The binder covered a largely helical surface of the PTS HPr component (phosphorylation site) from Lachnospiraceae bacterium KH1T2, where a hydrophobic patch was bordered by loops and charged side chains.

Target sequence: MPQSVKVSLGNEKQIKDFLNINMKSDCEIDVVNGQSYVDGKSVIGLMTLNLYEPLEVYVIGNQNEVEEVKERYQNSNLLYTE

Starting minibinder, 77 residues: PSDPLKELQEKVKKYMKEEKELRKEGKNDELAEFLKEFVEEIKDSDIFKNLPEERKKIVKQVFKIAEELIEELEKED

This is the structural model for those sequences.
């Protein structure tokens, strides 16, 4: 089942950690950009995002891989909560 | 709407297909070279020069991250 989280990518460390986590995972990472998506593993795609605002991210894969990605986001202080 | 931002989005979208293929195939040296060429092309482009200042800041941060990724890709060989 696809699950979404909101992430904060407002500084260089957060951006680097996000990309590294995504690239090491087999999950598909879809970052919401208005009415479309940007591949969260694409460093060049990140150029098109407003990285200073919370972004909605869909992590798609098997349950264990999705949970590991989200845990890594949390451990790197990427998760945004309202 | 910003025309330079739309041009950036379209250009990035065209290049993302090849980036993804190189990434999936594990071709680290080729991906590093691809990223180097892309970053230099954007840095020298009117697209980048005409971006709103807030967008330039984002793109510059991504340049730094891309350059670090390039170094990592060349070492993982």
């Amino acid at each position: 089942m696809p699950q979404s989280v909101k992430v904060s990518l407002g500084n260089e460390k957060q951006i680097k950690d996000f990309l590294n986590i995504n690239m090491k995972s087999d999950c598909e990472i879809d970052v919401v950009n208005g009415q479309s998506y940007v591949d969260g593993k694409s460093v060049i795609g990140l150029m098109t995002l407003n990285l200073y605002e919370p972004l909605e991210v869909y992590v798609i894969g098997n349950q264990n891989e999705v949970e590991e990605v989200k845990e890594r986001y949390q451990n790197s202080n990427l998760l945004y909560t309202e | 709407p910003s025309d330079p931002l739309k041009e950036l989005q379209e250009k990035v979208k065209k290049y993302m297909k090849e980036e993804k293929e190189l990434r999936k195939e594990g071709k680290n040296d080729e991906l590093a070279e691809f990223l180097k060429e892309f970053v230099e092309e954007i840095k020298d482009s009117d697209i980048f020069k005409n971006l709103p200042e807030e967008r330039k800041k984002i793109v510059k941060q991504v340049f730094k991250i891309a350059e670090e990724l390039i170094e990592e890709l060349e070492k993982e060989d």

Binder helices 1, 2 and 4 gathered around the target's Val43, Ile44 and Met47. Helix 1 also reached target Asp39 and Ser42, while helix 4 ran from target Tyr52 past Ile15 and Lys16. All structures and outcomes here were computed, and none was confirmed by experiment.

The first candidate, V62L+I65K, changed binder Val62, which rested on target Val43, Leu46 and Met47, and Ile65, which lay against target Glu12, Ile15 and Lys16. Its predicted affinity came out far behind the start. Leu62 kept the same partners, but Lys65 shifted to target Leu19, Asn20 and Val43. Extra bulk or a charge beside hydrophobic residues may have unsettled helix 4.

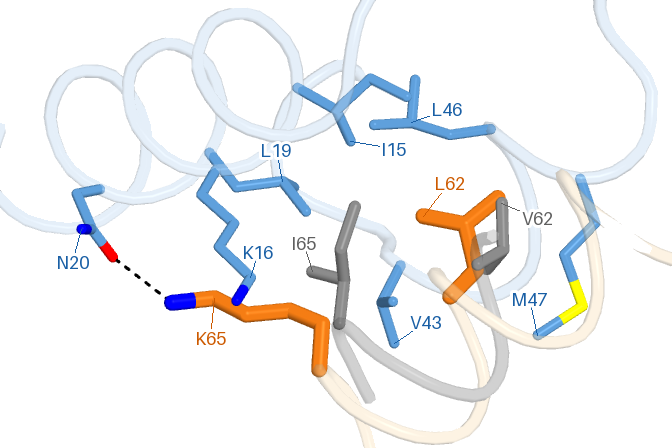
I65K and V62L near target Ile15, Asn20 and Met47, with old side chains gray, new ones orange and target residues blue. Only one of the repeated predictions is pictured each time, with dashes for its possible hydrogen bonds; the description keeps to bonds found in a majority of the models.

L8V+K57Y+L69A replaced binder Leu8, on target Met47; Lys57, grazing target Tyr52; and Leu69, on target Met23 and Val43. In a word, the prediction was worse, and by a wide margin. Neither shortened residue held a steady contact, and Tyr57 still only grazed the target, suggesting that packing was lost without adequate replacement.

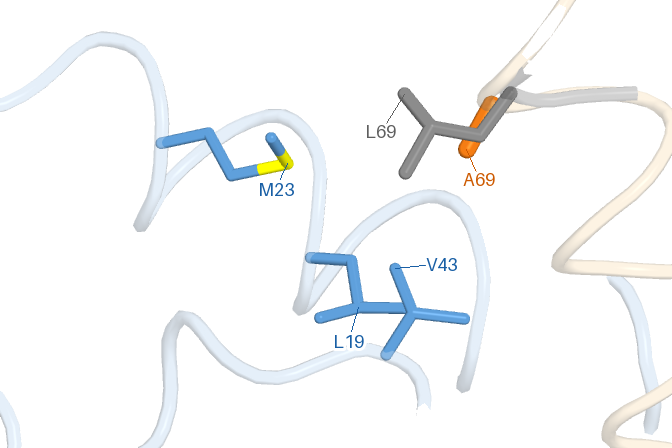
L69A beside target Leu19, Met23 and Val43.

R23L+I42L+E68V altered binder Arg23, which paired with target Asp39 and hydrogen-bonded to the Lys41 backbone; Ile42, without a steady contact; and Glu68, salt-bridged to target Lys16 near Glu12. Introducing these swaps left modelled binding about steady. Leu23 met target Met23 and Lys41, Leu42 reached Met47, and binder Glu72 took over the bridge to Lys16. These gains may have offset the losses.

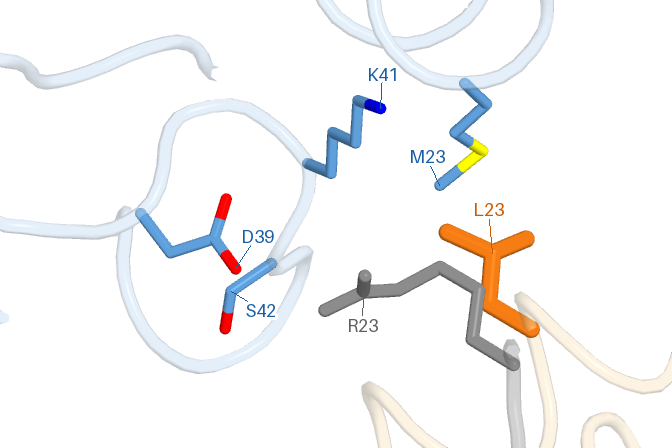
R23L among target Met23, Asp39 and Lys41.

F38R+I65L exchanged binder Phe38, which covered target Ile44 and Met47, and Ile65, on target Glu12, Ile15 and Lys16. Given this pair, binding was expected to diminish. Arg38 retained only Ile44, and Leu65 lost Glu12. A charged group was probably a poor substitute for a ring on the hydrophobic patch, though neither swap was isolated.

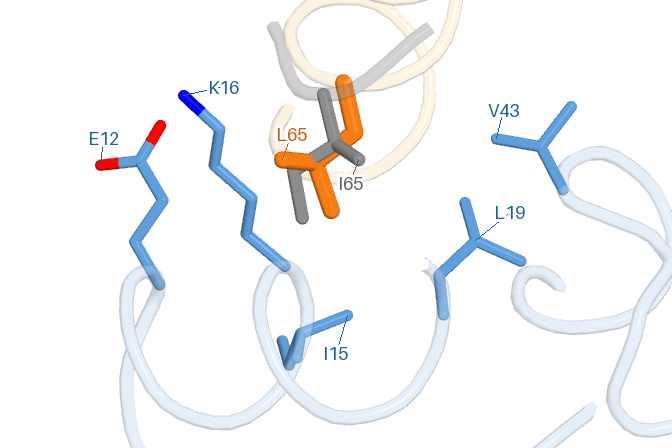
I65L beside target Glu12, Ile15 and Lys16.

V62G+E68D shortened binder Val62, on target Val43, Leu46 and Met47, and Glu68, the partner of target Lys16. Following these swaps, predicted binding was reduced. Asp68 kept the salt bridge, but Gly62 scarcely reached the patch, and binder Leu8 and Val59 lost target Met47. Glycine likely left a gap and made the helix less stable.

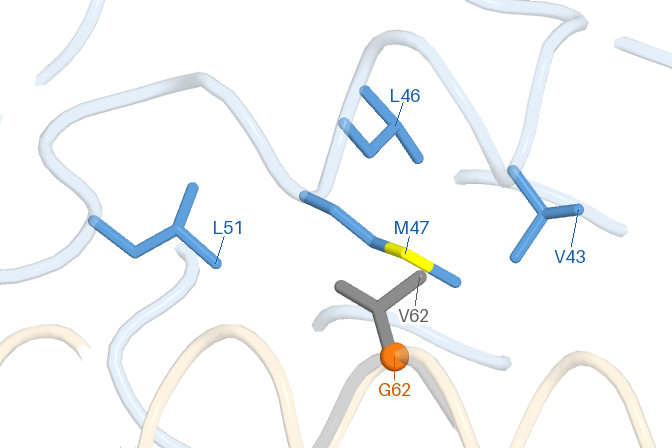
V62G over target Val43, Leu46 and Met47.

V12S+L35Y put hydroxyl groups at binder Val12, which touched target Ile44 and Thr48, and Leu35, which touched target Val43. The computed verdict, in a word, was worse. Tyr35 stayed on Val43, whereas Ser12 made only glancing contact. Serine may have been too small and polar for this spot.

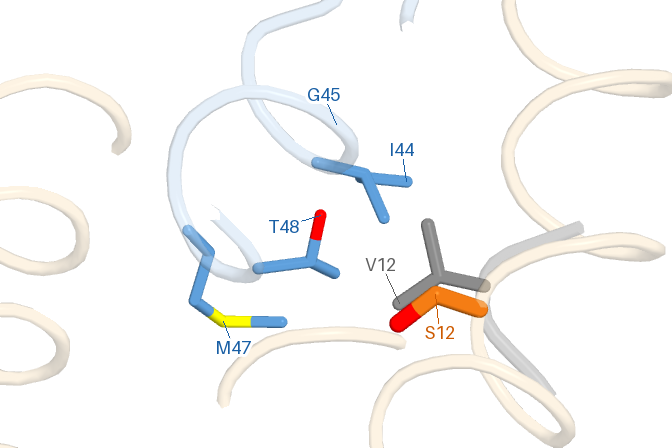
V12S facing target Ile44, Met47 and Thr48.

R23M+R55F+E68K changed binder Arg23, bound to target Asp39 and Lys41; Arg55, hydrogen-bonded to the target's Leu49 backbone; and Glu68, paired with target Lys16. Introducing them gave looser binding in the model. Lys68 found target Glu12, but Met23 merely leaned on Lys41 and Phe55 brushed Asn50. The new salt bridge apparently could not repay the arginines' lost polar bonds.

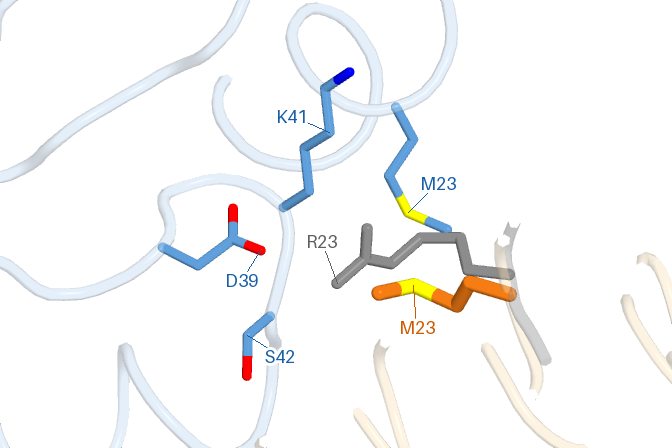
R23M near target Asp39, Lys41 and Ser42.

L8I+E68D made conservative swaps at binder Leu8, on target Met47, and Glu68, against target Lys16. Given these, the model expected weaker binding. Ile8 had no lasting contact, and Asp68 kept the charge pair but no longer lay along Lys16. Such modest contact changes did not clearly explain the result.

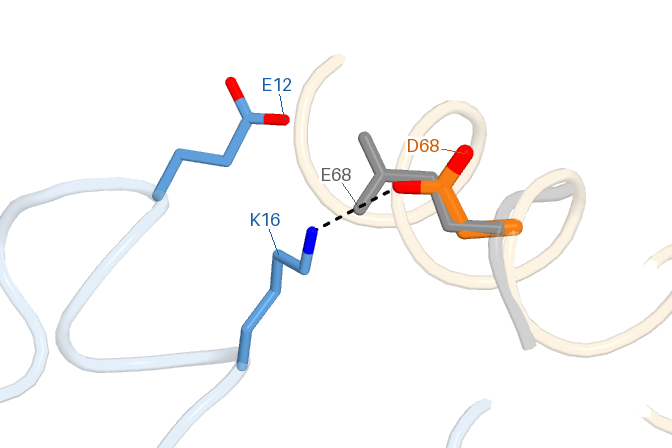
E68D with target Glu12 and Lys16.

R23V+R55K replaced the binder arginines that held target Asp39 and Lys41 on one side and the Leu49 backbone on the other. Following this change, computed binding was sharply reduced. Lys55 hydrogen-bonded to the backbone of target Met47 and Leu49, while Val23 fell out of contact. That made position 23 the likelier source of the loss.

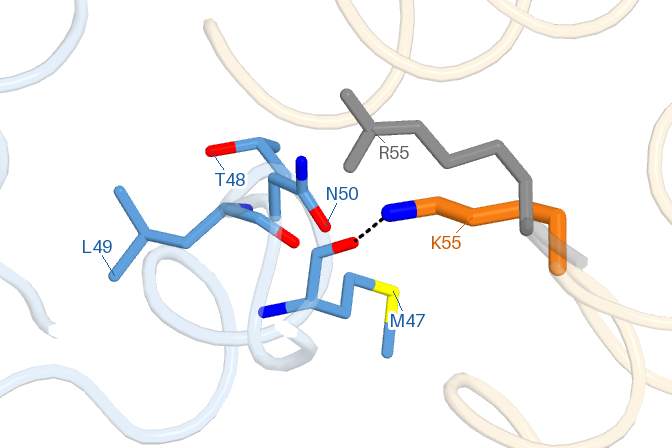
R55K beside target Met47, Thr48, Leu49 and Asn50.

E19K+E68Q removed two binder acids: Glu19, hydrogen-bonded to target Ser42 and the Val43 backbone, and Glu68, paired with target Lys16. Predicted affinity came out far behind the best design so far. Lys19 only skimmed Ser42, as Gln68 did Lys16. Glutamate probably suited the exposed backbone amides where the target helix began at Val43, whose hydrogen bonds lysine could not accept.

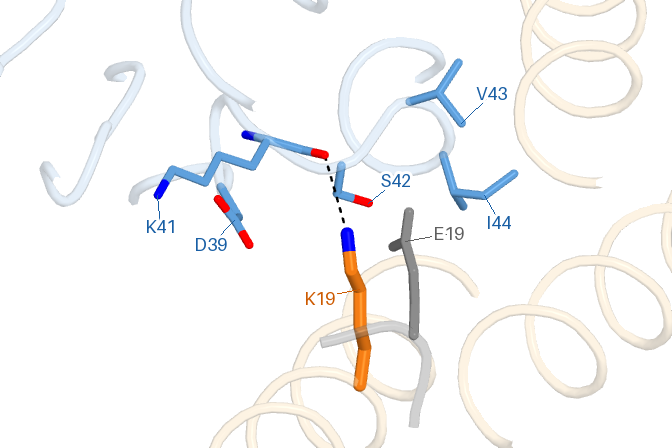
E19K at target Ser42, Val43 and Ile44.

M16Q+R23K changed binder Met16, spread over target Asp39, Ile44 and Gly45, and Arg23, bound to target Asp39 and Lys41. One word summed up the prediction: worse. Gln16 gained a hydrogen bond to target Ser42, and Lys23 kept the Lys41 backbone bond but missed Asp39. Positive charge alone seemed unable to replace arginine's reach and forked tip.

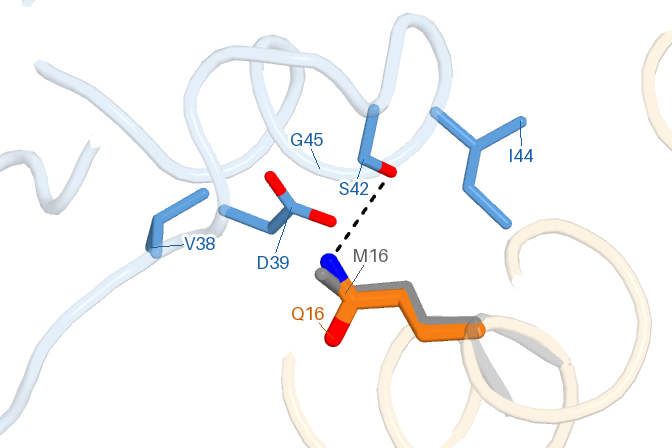
M16Q near target Asp39, Ser42 and Ile44.

V12A+R23L altered binder Val12, on target Ile44 and Thr48, and again Arg23, the partner of target Asp39 and Lys41. With these introduced, modelled binding loosened. Ala12 hardly reached the surface, and Leu23 touched only Lys41. R23L had been tolerated in other company, so either trimming Val12 was costly or the earlier companion swaps had compensated.

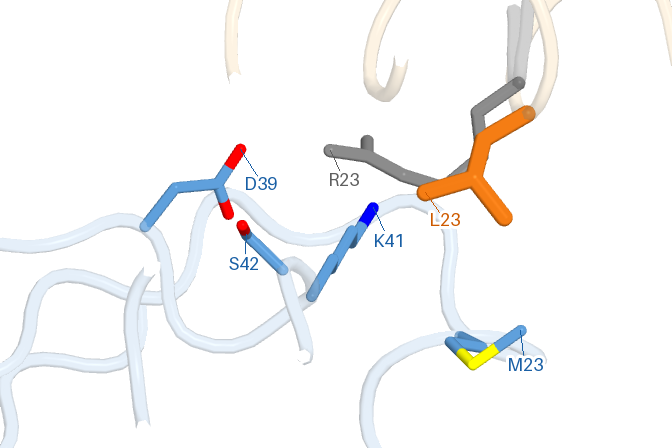
R23L alongside target Met23, Asp39 and Lys41.

I58S+I65V shrank binder Ile58, which sat on the target loop of Asn50, Leu51 and Tyr52, and Ile65, on target Glu12, Ile15 and Lys16. Given these swaps, binding was expected to improve, and both were carried forward. Ser58 hydrogen-bonded to the Leu51 backbone, and Val65 kept the isoleucine's partners. Binder Arg55, Lys57 and Gln61 gained contacts with target Asn50, Tyr52 and Gly10, respectively. Smaller side chains may have let helix 4 settle closer.

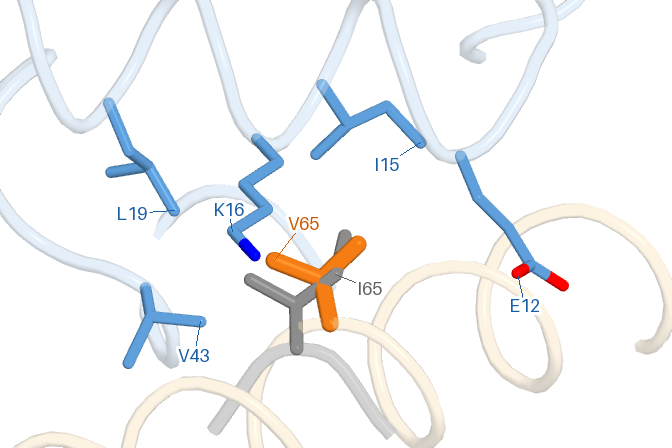
I65V against target Glu12, Ile15 and Lys16.

On that background, M16A+E68P+E72R replaced binder Met16, then on target Ile44 and Gly45, and Glu68 and Glu72, both salt-bridged to target Lys16. Following the swaps, predicted binding was enhanced, and this became the best design so far. Ala16 just brushed Ile44, Pro68 and Arg72 made no steady contact, and binder Leu8 regained target Met47. Relief of repulsion from target Glu12 may have helped, but the contacts, mostly losses, did not explain the gain.

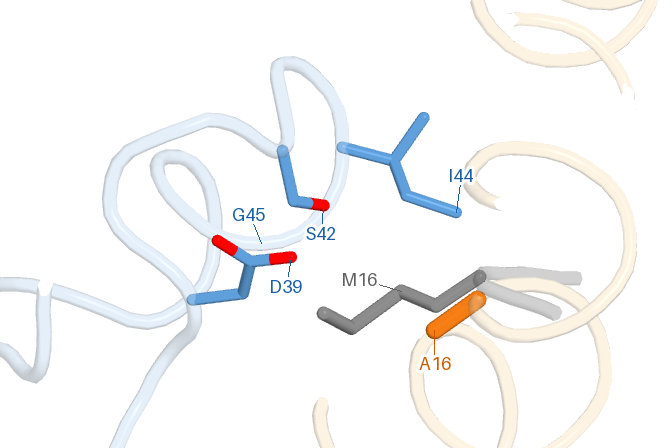
M16A over target Ser42, Ile44 and Gly45.

R23M+Q61W+L69R changed binder Arg23, still on target Asp39 and Lys41; Gln61, which touched target Ile15 and hydrogen-bonded to Tyr52; and Leu69, now just grazing target Met23 and Val43. Modelled affinity came out far behind the best design so far. Trp61 spread across target Gly10, Asn11, Ile15 and Tyr52, and Arg69 met target Met23. However, the Asp39 bridge and binder Ser58's backbone bonds disappeared, which probably outweighed the added packing.

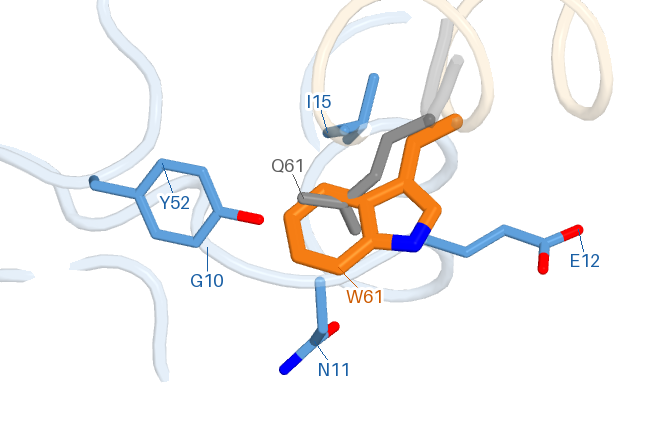
Q61W among target Gly10, Asn11, Ile15 and Tyr52.

R23F+S58I exchanged binder Arg23, paired with target Asp39, and Ser58, by now hydrogen-bonded to the backbone of target Leu49 and Leu51. In a word, the forecast was worse. Phe23 lay on target Met23 and Lys41, and Ile58 returned to its original loop contacts. At both edges, nonpolar contact appeared to be a poor trade for polar bonds.

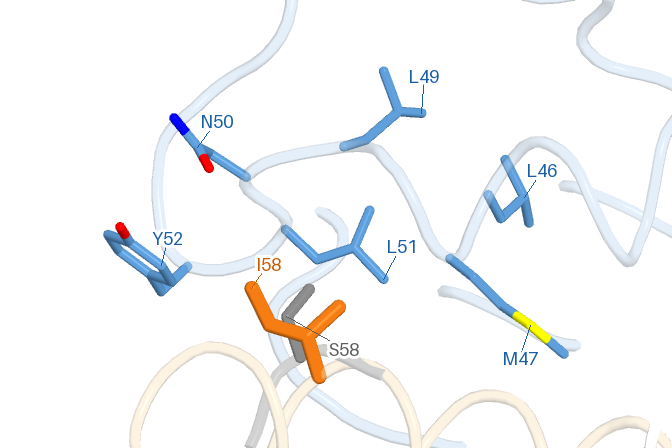
S58I at target Leu49, Asn50, Leu51 and Tyr52.

S58I+E67K+R72E changed binder Ser58, bonded to the target loop, along with Glu67 and Arg72, neither in steady contact. Introducing them led to looser predicted binding. Lys67 stayed off the target and Glu72 recovered its bridge to target Lys16, but Ile58 rested on the loop without hydrogen bonds. Losing those bonds seemed the likeliest cost.

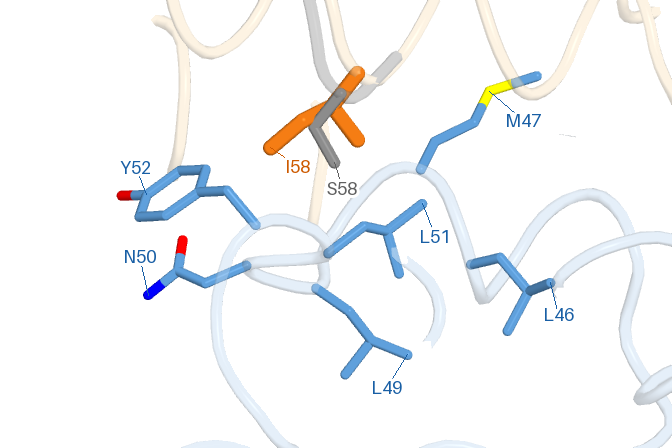
S58I beside the target loop from Leu49 to Tyr52.

V12A+S58I altered binder Val12, on target Ile44 and Thr48, and Ser58, on the backbone of target Leu49 and Leu51. Given this pair, the model expected diminished binding. Ala12 made only faint contact, and Ile58 again traded hydrogen bonds for packing. Either could have contributed, since each had already appeared in a weaker candidate.

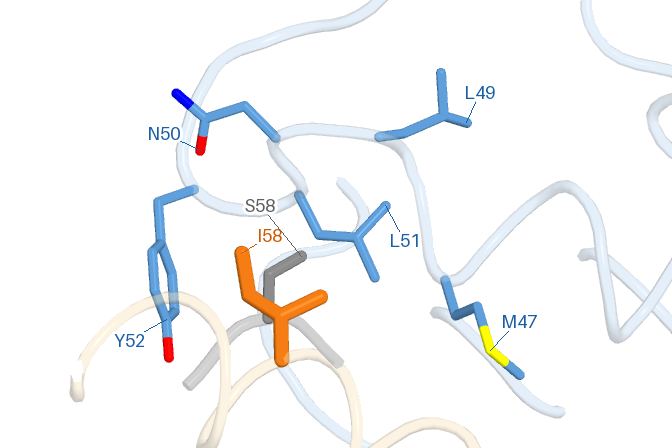
S58I near target Met47, Leu49, Leu51 and Tyr52.

The best design overall carried M16A+I58S+I65V+E68P+E72R. It was predicted to bind better than the start, and its interface was modelled with confidence.

Final sequence: PSDPLKELQEKVKKYAKEEKELRKEGKNDELAEFLKEFVEEIKDSDIFKNLPEERKKSVKQVFKVAEPLIERLEKED

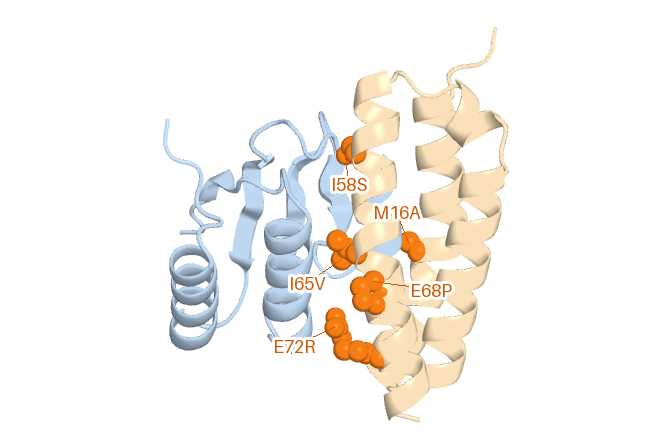
The final complex, with the target pale blue, the binder pale orange and side chains that differ from the start as orange spheres.

The predictions favored a hydrophobic center held between polar anchors, although swaps always came in groups, so individual roles remained inferences. Binder Leu8, Val12, Phe34, Leu35, Phe38, Val59, Val62 and Phe63 covered the target helix from Val43 to Thr48. On one side, the favored residues were glutamate at binder position 19, for target Ser42 and the Val43 backbone, and arginine at 23, for target Asp39 and the Lys41 backbone. On the other, they were a small hydrogen-bonding serine at 58, for the target loop, and a compact valine at 65, against target Ile15. Binder Met16 and the salt bridges to target Lys16 were dispensable.

The predictions argued against shrinking binder Val12, moving away from valine at 62, placing positive charge at 19, 38 or 65, and restoring isoleucine at 58. Replacing binder Arg23 at best broke even, and then only with new contacts elsewhere.